User: The target is a DUF6438 domain-containing protein from the Chryseobacterium group: MKYLFSLLFILGLMSCTTSQVSKYSAIEYQVGPCFGFCPTYKITIDSNRNAILEAEHFNFSEGGSKDDLNKPREGTFKANLSTEDYKKLVDATDAANIKTLNESYIDKRIMDASKVNLRVTFADGTKRDIAMSAGEKPKTLTDLTTLIDEIKQNQKWVKVK

The starting binder is a nanobody, numbered sequentially along its chain: QVQLVETGGGLVQPGGSLRLSCAASGFTFSKRGMGWARQVPGKGLEWVSYINKDGGTEYQDSVKGRFTISRDNAKSTVYLQMNSLKPEDTAVYYCATPLGYSGGAYTGYSWGQGTQVTVSS

Folding the sequences together gives this model.
């Protein structure tokens, strides 16, 4: 009787965690190019919380002193997201309802803004590519892109190339 | 109304030097990054250098070691000291500042009208 209740509890937890964790196989966020100078990079985060940052120019140029030269500026970098950061990313991606979004949110009157692509690959292999620029976006999409930038800023990136 | 006015362009021989200035108005200069881009005939617009609000700098590889960006917040002016000039540096040079930043991306720029730099014997 006592071990039966413990076994059912363990099975219940395993079922909950496996059925709810990996809706997305990859989340990719690409910023740039632009007309002139802008942060230009691509970050890809997989369902194992592995992150790859491919950075070109102006990365982290919005902050820090000129003595903060250790931040990743150019190259290929990797990090592993904390379970907390990954959960925030998944929750924000869920809230954005990626499959219901328009394919683009671009204000064509503003031609010099950065090009932005959010690309989500679902566990079933379905893909969405949401193109963005200076156009108006749903709040949940803006919150997601803000969170992705915060995650980029707060990782301990290790250069691999 | 953001205004950026470039000065200091001209004709110079290869190996020579020029100093460009960009006088800025209509915004809080000390809180904004500033940059230089150039329009090279046949190549389109390309970035040259950037200086953030805290004085951190970035340079295109082709100008690194020859060009120096600096800023004077008291004069609301950004400078580009261009040394060891080459014919390939011939371009219209533009000063610019990002208008906004959201989600890791710039949402547009204000641009100056440009100043011509010609490197020729």
């Amino acid at each position: 009787m006592k071990y039966l209740f413990s076994l059912l509890f363990i099975l219940g937890l395993m079922s909950c965690t496996t059925s709810q964790v990996s809706k997305y196989s990859a989340i990719e966020y690409q910023v740039g190019p632009c007309f002139g100078f802008c942060p230009t990079y691509k970050i890809t985060i997989d369902s194992n919380r592995n992150a790859i940052l491919e950075a070109e120019h102006f990365n982290f140029s919005e902050g820090g002193s000129k003595d903060d030269l250790n931040k990743p500026r150019e190259g290929t970098f990797k990090a592993n997201l904390s379970t907390e950061d990954y959960k925030k990313l998944v929750d924000a991606t869920d809230a954005a309802n990626i499959k219901t979004l328009n394919e683009s949110y671009i204000d064509k009157r503003i031609m010099d803004a950065s090009k932005v692509n959010l690309r989500v690959t679902f566990a079933d292999g379905t893909k969405r590519d949401i193109a963005m620029s200076a156009g108006e976006k749903p709040k949940t999409l803006t919150d997601l892109t803000t969170l992705i930038d915060e995650i980029k800023q707060n990782q301990k990136w290790v250069k691999v190339k | 109304q953001v205004q950026l006015v470039e000065t200091g362009g001209g004709l110079v021989q290869p190996g020579g030097s020029l100093r460009l200035s960009c006088a800025a108005s209509g915004f809080t200069f000390s809180k904004r990054g500033m940059g230089w881009a150039r329009q090279v005939p046949g190549k389109g617009l390309e970035w040259v250098s950037y200086i953030n609000k805290d004085g951190g700098t970035e340079y295109q590889d082709s100008v690194k070691g020859r060009f120096t960006i600096s800023r004077d917040n008291a004069k609301s002016t950004v400078y580009l000291q261009m040394n060891s000039l080459k014919p390939e540096d011939t371009a219209v040079y533009y000063c610019a500042t990002p208008l906004g930043y959201s989600g890791g991306a710039y949402t547009g720029y204000s641009w100056g009208q440009g100043t011509q730099v010609t490197v020729s014997s």

Model: Every structure and binding outcome here is a computational prediction, not a measurement.

User: If the starting binder acquires G35F, which way does binding move?

Model: Downward, the predictions say. In CDR1, glycine only grazes target F37, while phenylalanine packs against it. However, binder W47 loses target H57, and binder Y50 loses target F58 and S61, so the added bulk may disturb its neighbors.

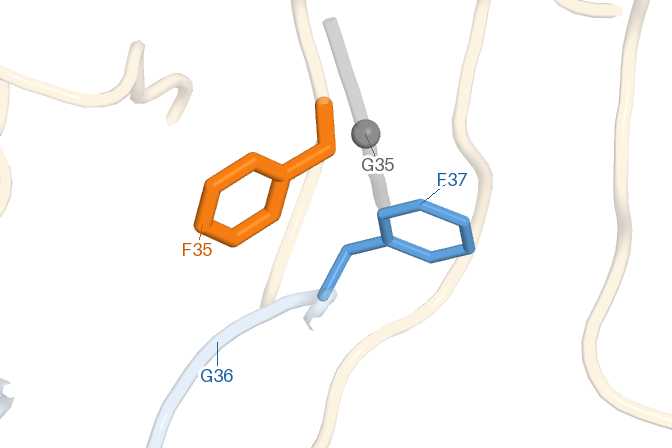
G35F is shown beside target G36 and F37, with the old side chain gray, the new one orange and target residues blue. Each close-up shows one of several predicted models, with close polar atoms joined by dashes; some don't hold up in repeat predictions, and the text doesn't count them.

User: I'm deciding whether to order E58F. Does it bind better or worse?

Model: Worse; predicted binding drops. This CDR2 glutamate hydrogen-bonds to the backbone of target F58 and forms a salt bridge with target R73. Phenylalanine packs against both but can make neither bond, which probably explains the loss.

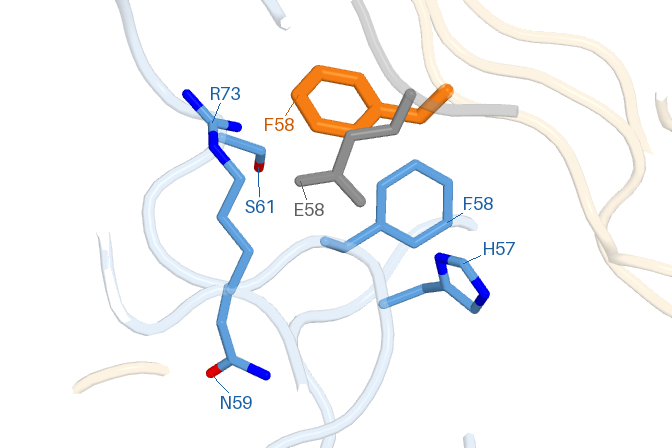
E58F is shown with target F58, S61 and R73.

User: What is the net effect of G108K/Y109N?

Model: A large predicted loss. In CDR3, G108 lightly contacts the target, while Y109 rests against target C34, F37 and D112, hydrogen-bonding to the last two. The candidate has no reliable bound arrangement, so contacts cannot show which mutation is responsible.

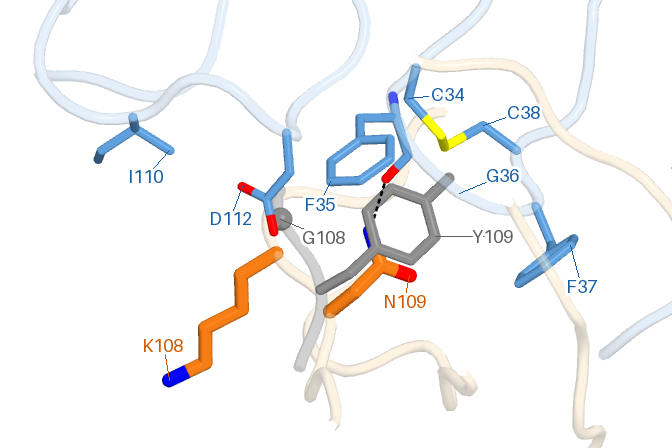
G108K/Y109N is shown with target C34, F37, I110 and D112.

User: Suppose someone swaps in S102W/Y109T. Is that an upgrade?

Model: Yes, a predicted upgrade, and it becomes the running best. In CDR3, S102 has no stable contact, whereas tryptophan spreads its broad ring over target V116, M132, S133, A134 and K137. Binder T109 trades the tyrosine's contacts for packing on target G36. The tryptophan's new packing may outweigh that sacrifice, though this candidate cannot separate the mutations.

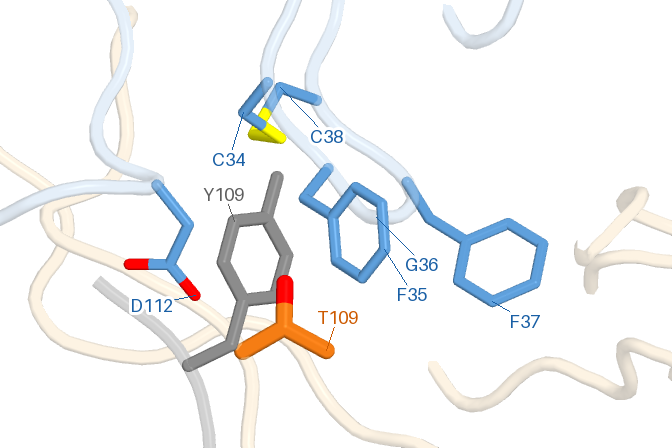
Y109T is shown with target C34, G36, F37 and D112.

User: Should I expect Y106R/G108T to leave binding intact, or change it?

Model: Expect a change, much for the worse. In CDR3, R106 keeps the tyrosine's packing on target C38 and P39, adding contacts with F37 and a salt bridge to E62. Binder T108, like glycine, only brushes target D112. Meanwhile CDR2 loses its hold on target F60 and N70, which may cost more than the arginine gains.

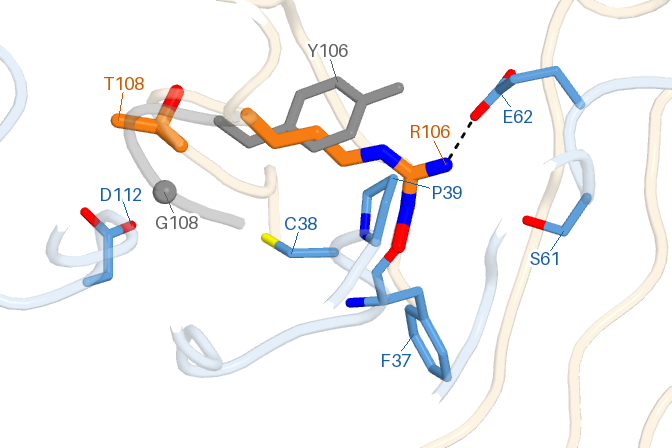
Y106R/G108T is shown with target F37, C38, P39, E62 and D112.

User: Will W102S let the binder engage the target more strongly?

Model: No, far less strongly in the predictions. Restoring serine removes the packing on target V116, M132, S133, A134 and K137, and binder G104 loses its backbone hydrogen bond to target Y41. Because binder T109 stays, this points to tryptophan as the source of the earlier gain.

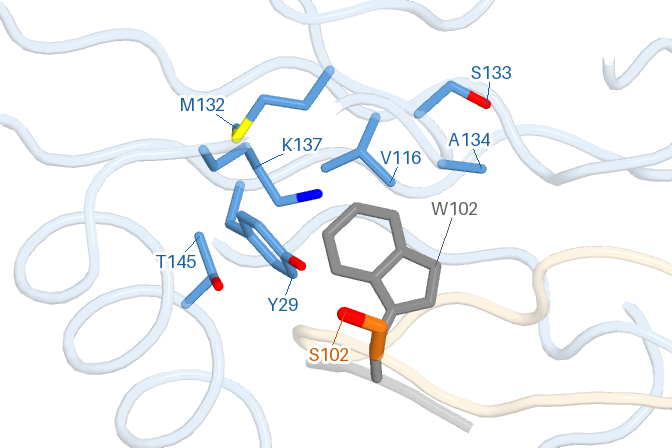
W102S is shown with target V116, M132, A134 and K137.

User: If the running best acquires D54N/E58Y, which way does binding move?

Model: Upward, as modelled, making this the running best. In CDR2, position 54 keeps its backbone hydrogen bond to target N70. Binder E58 contacts target H57 and F58 but lies near the like-charged E74. Tyrosine removes that charge, extends the packing to target N59, F60, P72 and E74, and hydrogen-bonds to the backbones of F58, N59 and R73. That plausibly drives the gain, although the mutations come together.

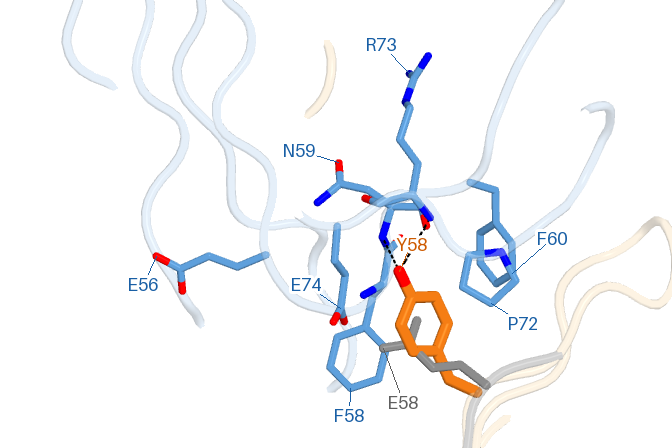
E58Y is shown with target F58, N59, F60, P72, R73 and E74.

User: Before I order G35E/P98R, does it bind better or worse than the running best?

Model: Much worse, by prediction. G35 in CDR1 and P98 in CDR3 only skim target F37, and both replacements hydrogen-bond to its backbone. Yet binder Y50 loses target F58 and F60, and binder N52 also loses F60. Two larger, charged side chains may fit poorly beside this aromatic patch.

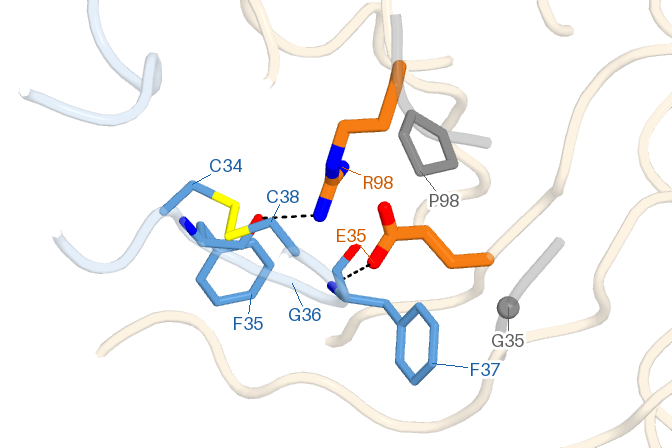
G35E/P98R is shown with target F35, G36 and F37.

User: What is the net effect of N52D/P98R?

Model: A large net loss in computed binding. In CDR2, N52 leans on target F60 and hydrogen-bonds to N70, while aspartate merely grazes target S61. Binder R98 gains packing on target F37 and a salt bridge to E62, but binder N54 and Y58 each lose a hydrogen bond. The disturbed CDR2 is a likely cause, with neither mutation isolated.

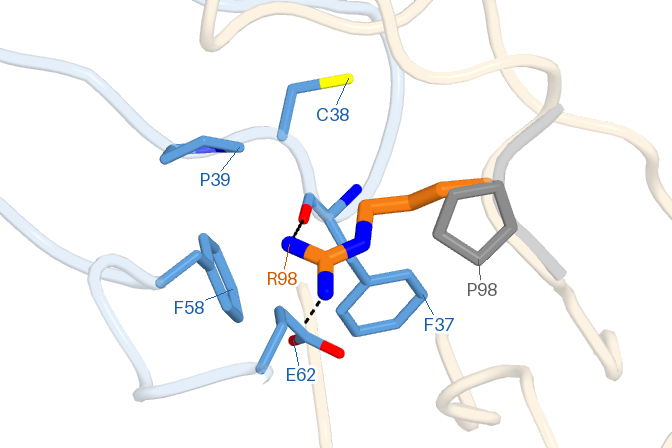
P98R is shown with target F37 and E62.

User: Would swapping in Y50R/Y101G be an upgrade?

Model: No, a steep predicted downgrade. Y50 in CDR2 nestles against target F37, F58 and F60, and Y101 in CDR3 packs against and hydrogen-bonds to target D149. The candidate cannot be placed confidently on the target. Losing aromatic packing is a plausible reason, but either mutation could contribute.

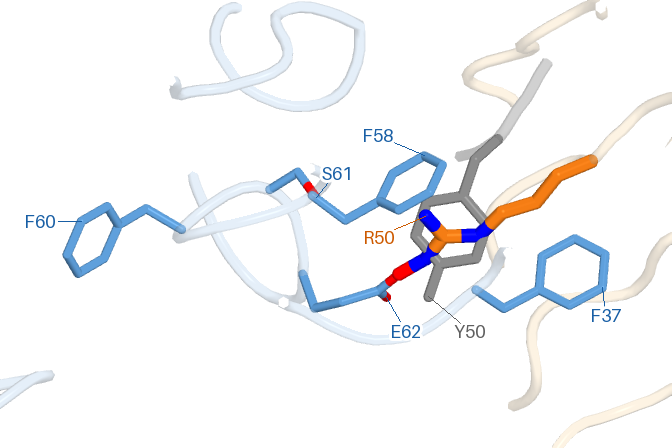
Y50R is shown with target F37, F58 and F60.

User: Does W102I leave binding intact, or change it?

Model: It changes predicted binding for the worse. Isoleucine gives up the tryptophan's packing around target M132 and A134 and scarcely reaches target Y29 and T142. Binder Y101 also shifts from target D149 to F37 and P39. Hydrophobicity alone seems insufficient here without a large, flat ring.

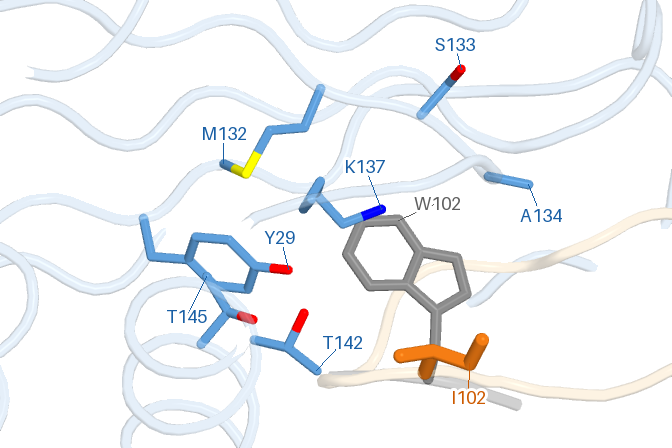
W102I is shown with target Y29, M132, A134 and T142.

User: Will G56R make the binder engage more strongly?

Model: No, much less strongly, as modelled. This CDR2 glycine lightly touches target F60 and N70, and arginine only brushes N70. Binder N52 loses both of those partners, and binder W47 loses target H57, suggesting that the loop needs glycine's small size or flexibility.

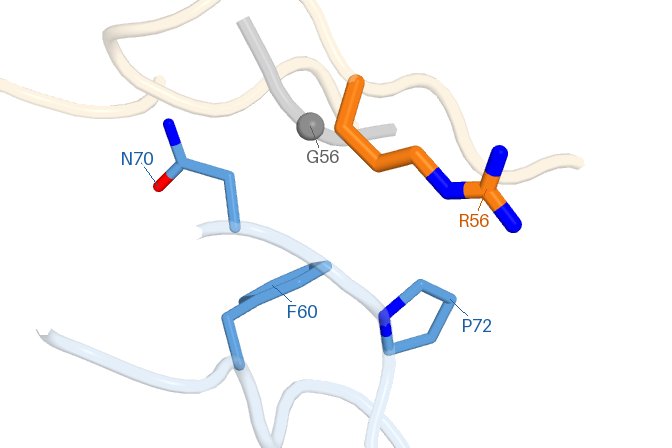
G56R is shown with target F60, N70 and P72.

User: Which direction would binding take with Y58R?

Model: Sharply downward, the predictions indicate. Arginine lies against target F58 and forms a salt bridge with E74, but lacks the tyrosine's wider packing and hydrogen bonds to the target backbone. Binder N52 again loses target F60 and N70. Charge pairing appears a poor substitute for a ring bearing a hydroxyl.

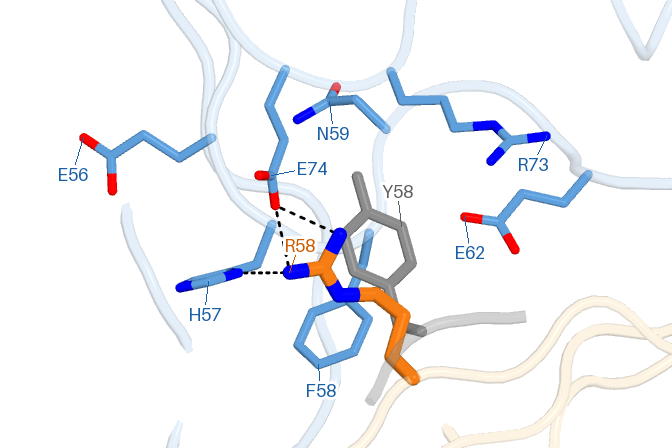
Y58R is shown with target F58, N59, R73 and E74.

User: I'm considering ordering N52F/Y58E. Is it better or worse than the running best?

Model: Far worse; computed binding falls. Binder F52 rests on target S61 in place of the asparagine's contacts with F60 and N70. Binder E58 exchanges the tyrosine's network for a salt bridge to target R73. Both mutations strip CDR2 contacts, so the blame cannot be divided.

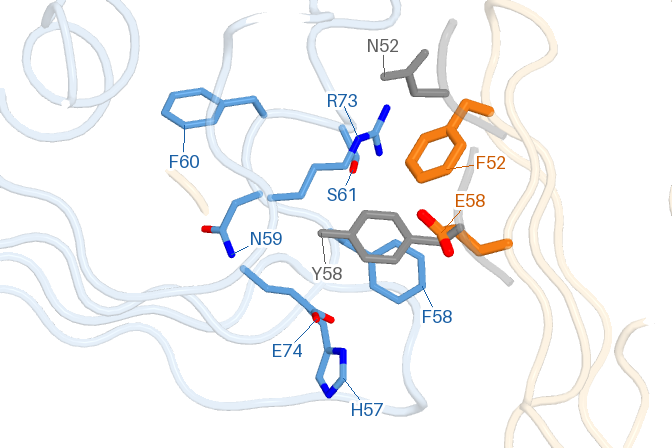
N52F/Y58E is shown with target F60, S61, R73 and E74.

User: What net effect does Y50D/G103N have?

Model: A large predicted loss, with no dependable placement on the target. Aspartate puts a charge where binder Y50 meets target F37, F58 and F60. In CDR3, asparagine adds bulk where the glycine backbone hydrogen-bonds to target Y29. Either could be disruptive, but contacts cannot tell which.

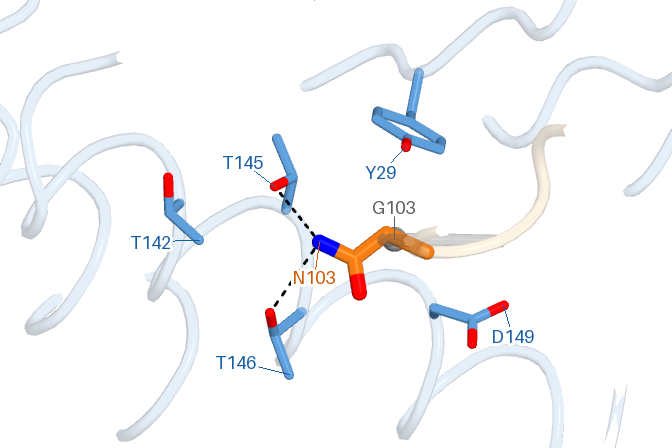
G103N is shown with target Y29, T145, T146 and D149.

User: Suppose someone swaps in Y106V. Is that an upgrade?

Model: Yes, an upgrade in predicted binding, so it becomes the running best. In CDR3, tyrosine sits against target C38 and P39. Valine keeps C38, and its backbone hydrogen-bonds to target S114. Binder T109 gains hydrogen bonds to the backbone of target D112, and binder W102 reaches target T145, although binder Y101 loses target D149. The smaller side chain may let the loop settle more closely.

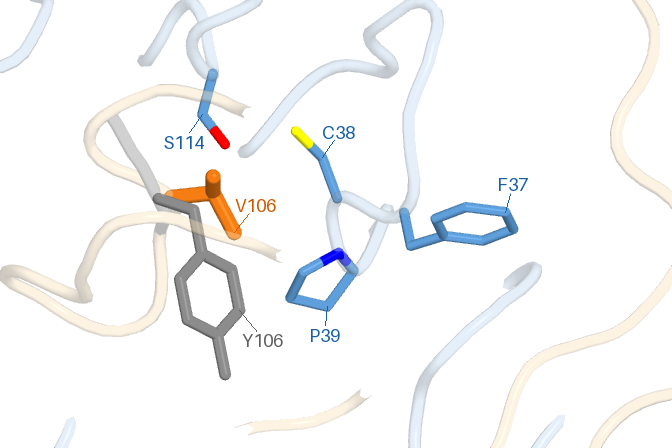
Y106V is shown with target C38, P39 and S114.

User: Which design is best overall, and what does this target want from a binder?

Model: The best carries D54N/E58Y/S102W/Y106V/Y109T and is predicted to bind far better than the start, with a confidently modelled interface: QVQLVETGGGLVQPGGSLRLSCAASGFTFSKRGMGWARQVPGKGLEWVSYINKNGGTYYQDSVKGRFTISRDNAKSTVYLQMNSLKPEDTAVYYCATPLGYWGGAVTGTSWGQGTQVTVSS

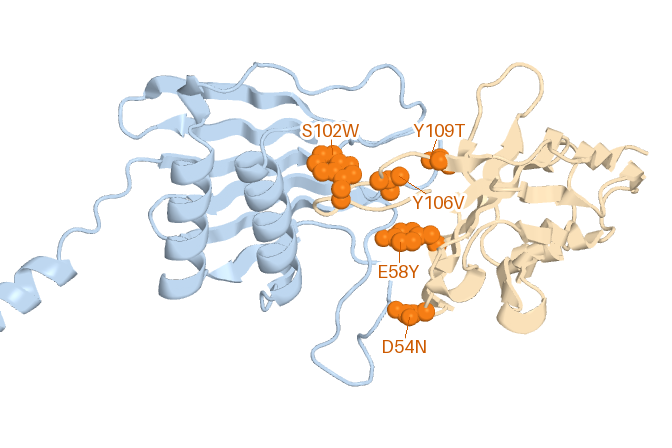
The final complex is shown with the target pale blue, the binder pale orange and the mutated side chains as orange spheres.

The predictions favor aromatic side chains at two patches. At one, binder W47 and Y50 cover target F37 and F58, binder Y58 combines packing with hydrogen bonds to the target backbone, and binder N52 holds target F60 and N70. At the other, binder W102 supplies a broad ring around target M132 and A134 that neither serine nor isoleucine replaces. Further along CDR3, the predictions favor compact residues: G103, G104, V106 and T109 all hydrogen-bond to the target through their backbones.

They disfavor enlarging binder G35 or G56, and every candidate that introduces a charge fares much worse, even when it gains a salt bridge. Avoid trading the rings at binder positions 50, 58 and 102, or CDR2's contacts with target F60 and N70, for an isolated new interaction.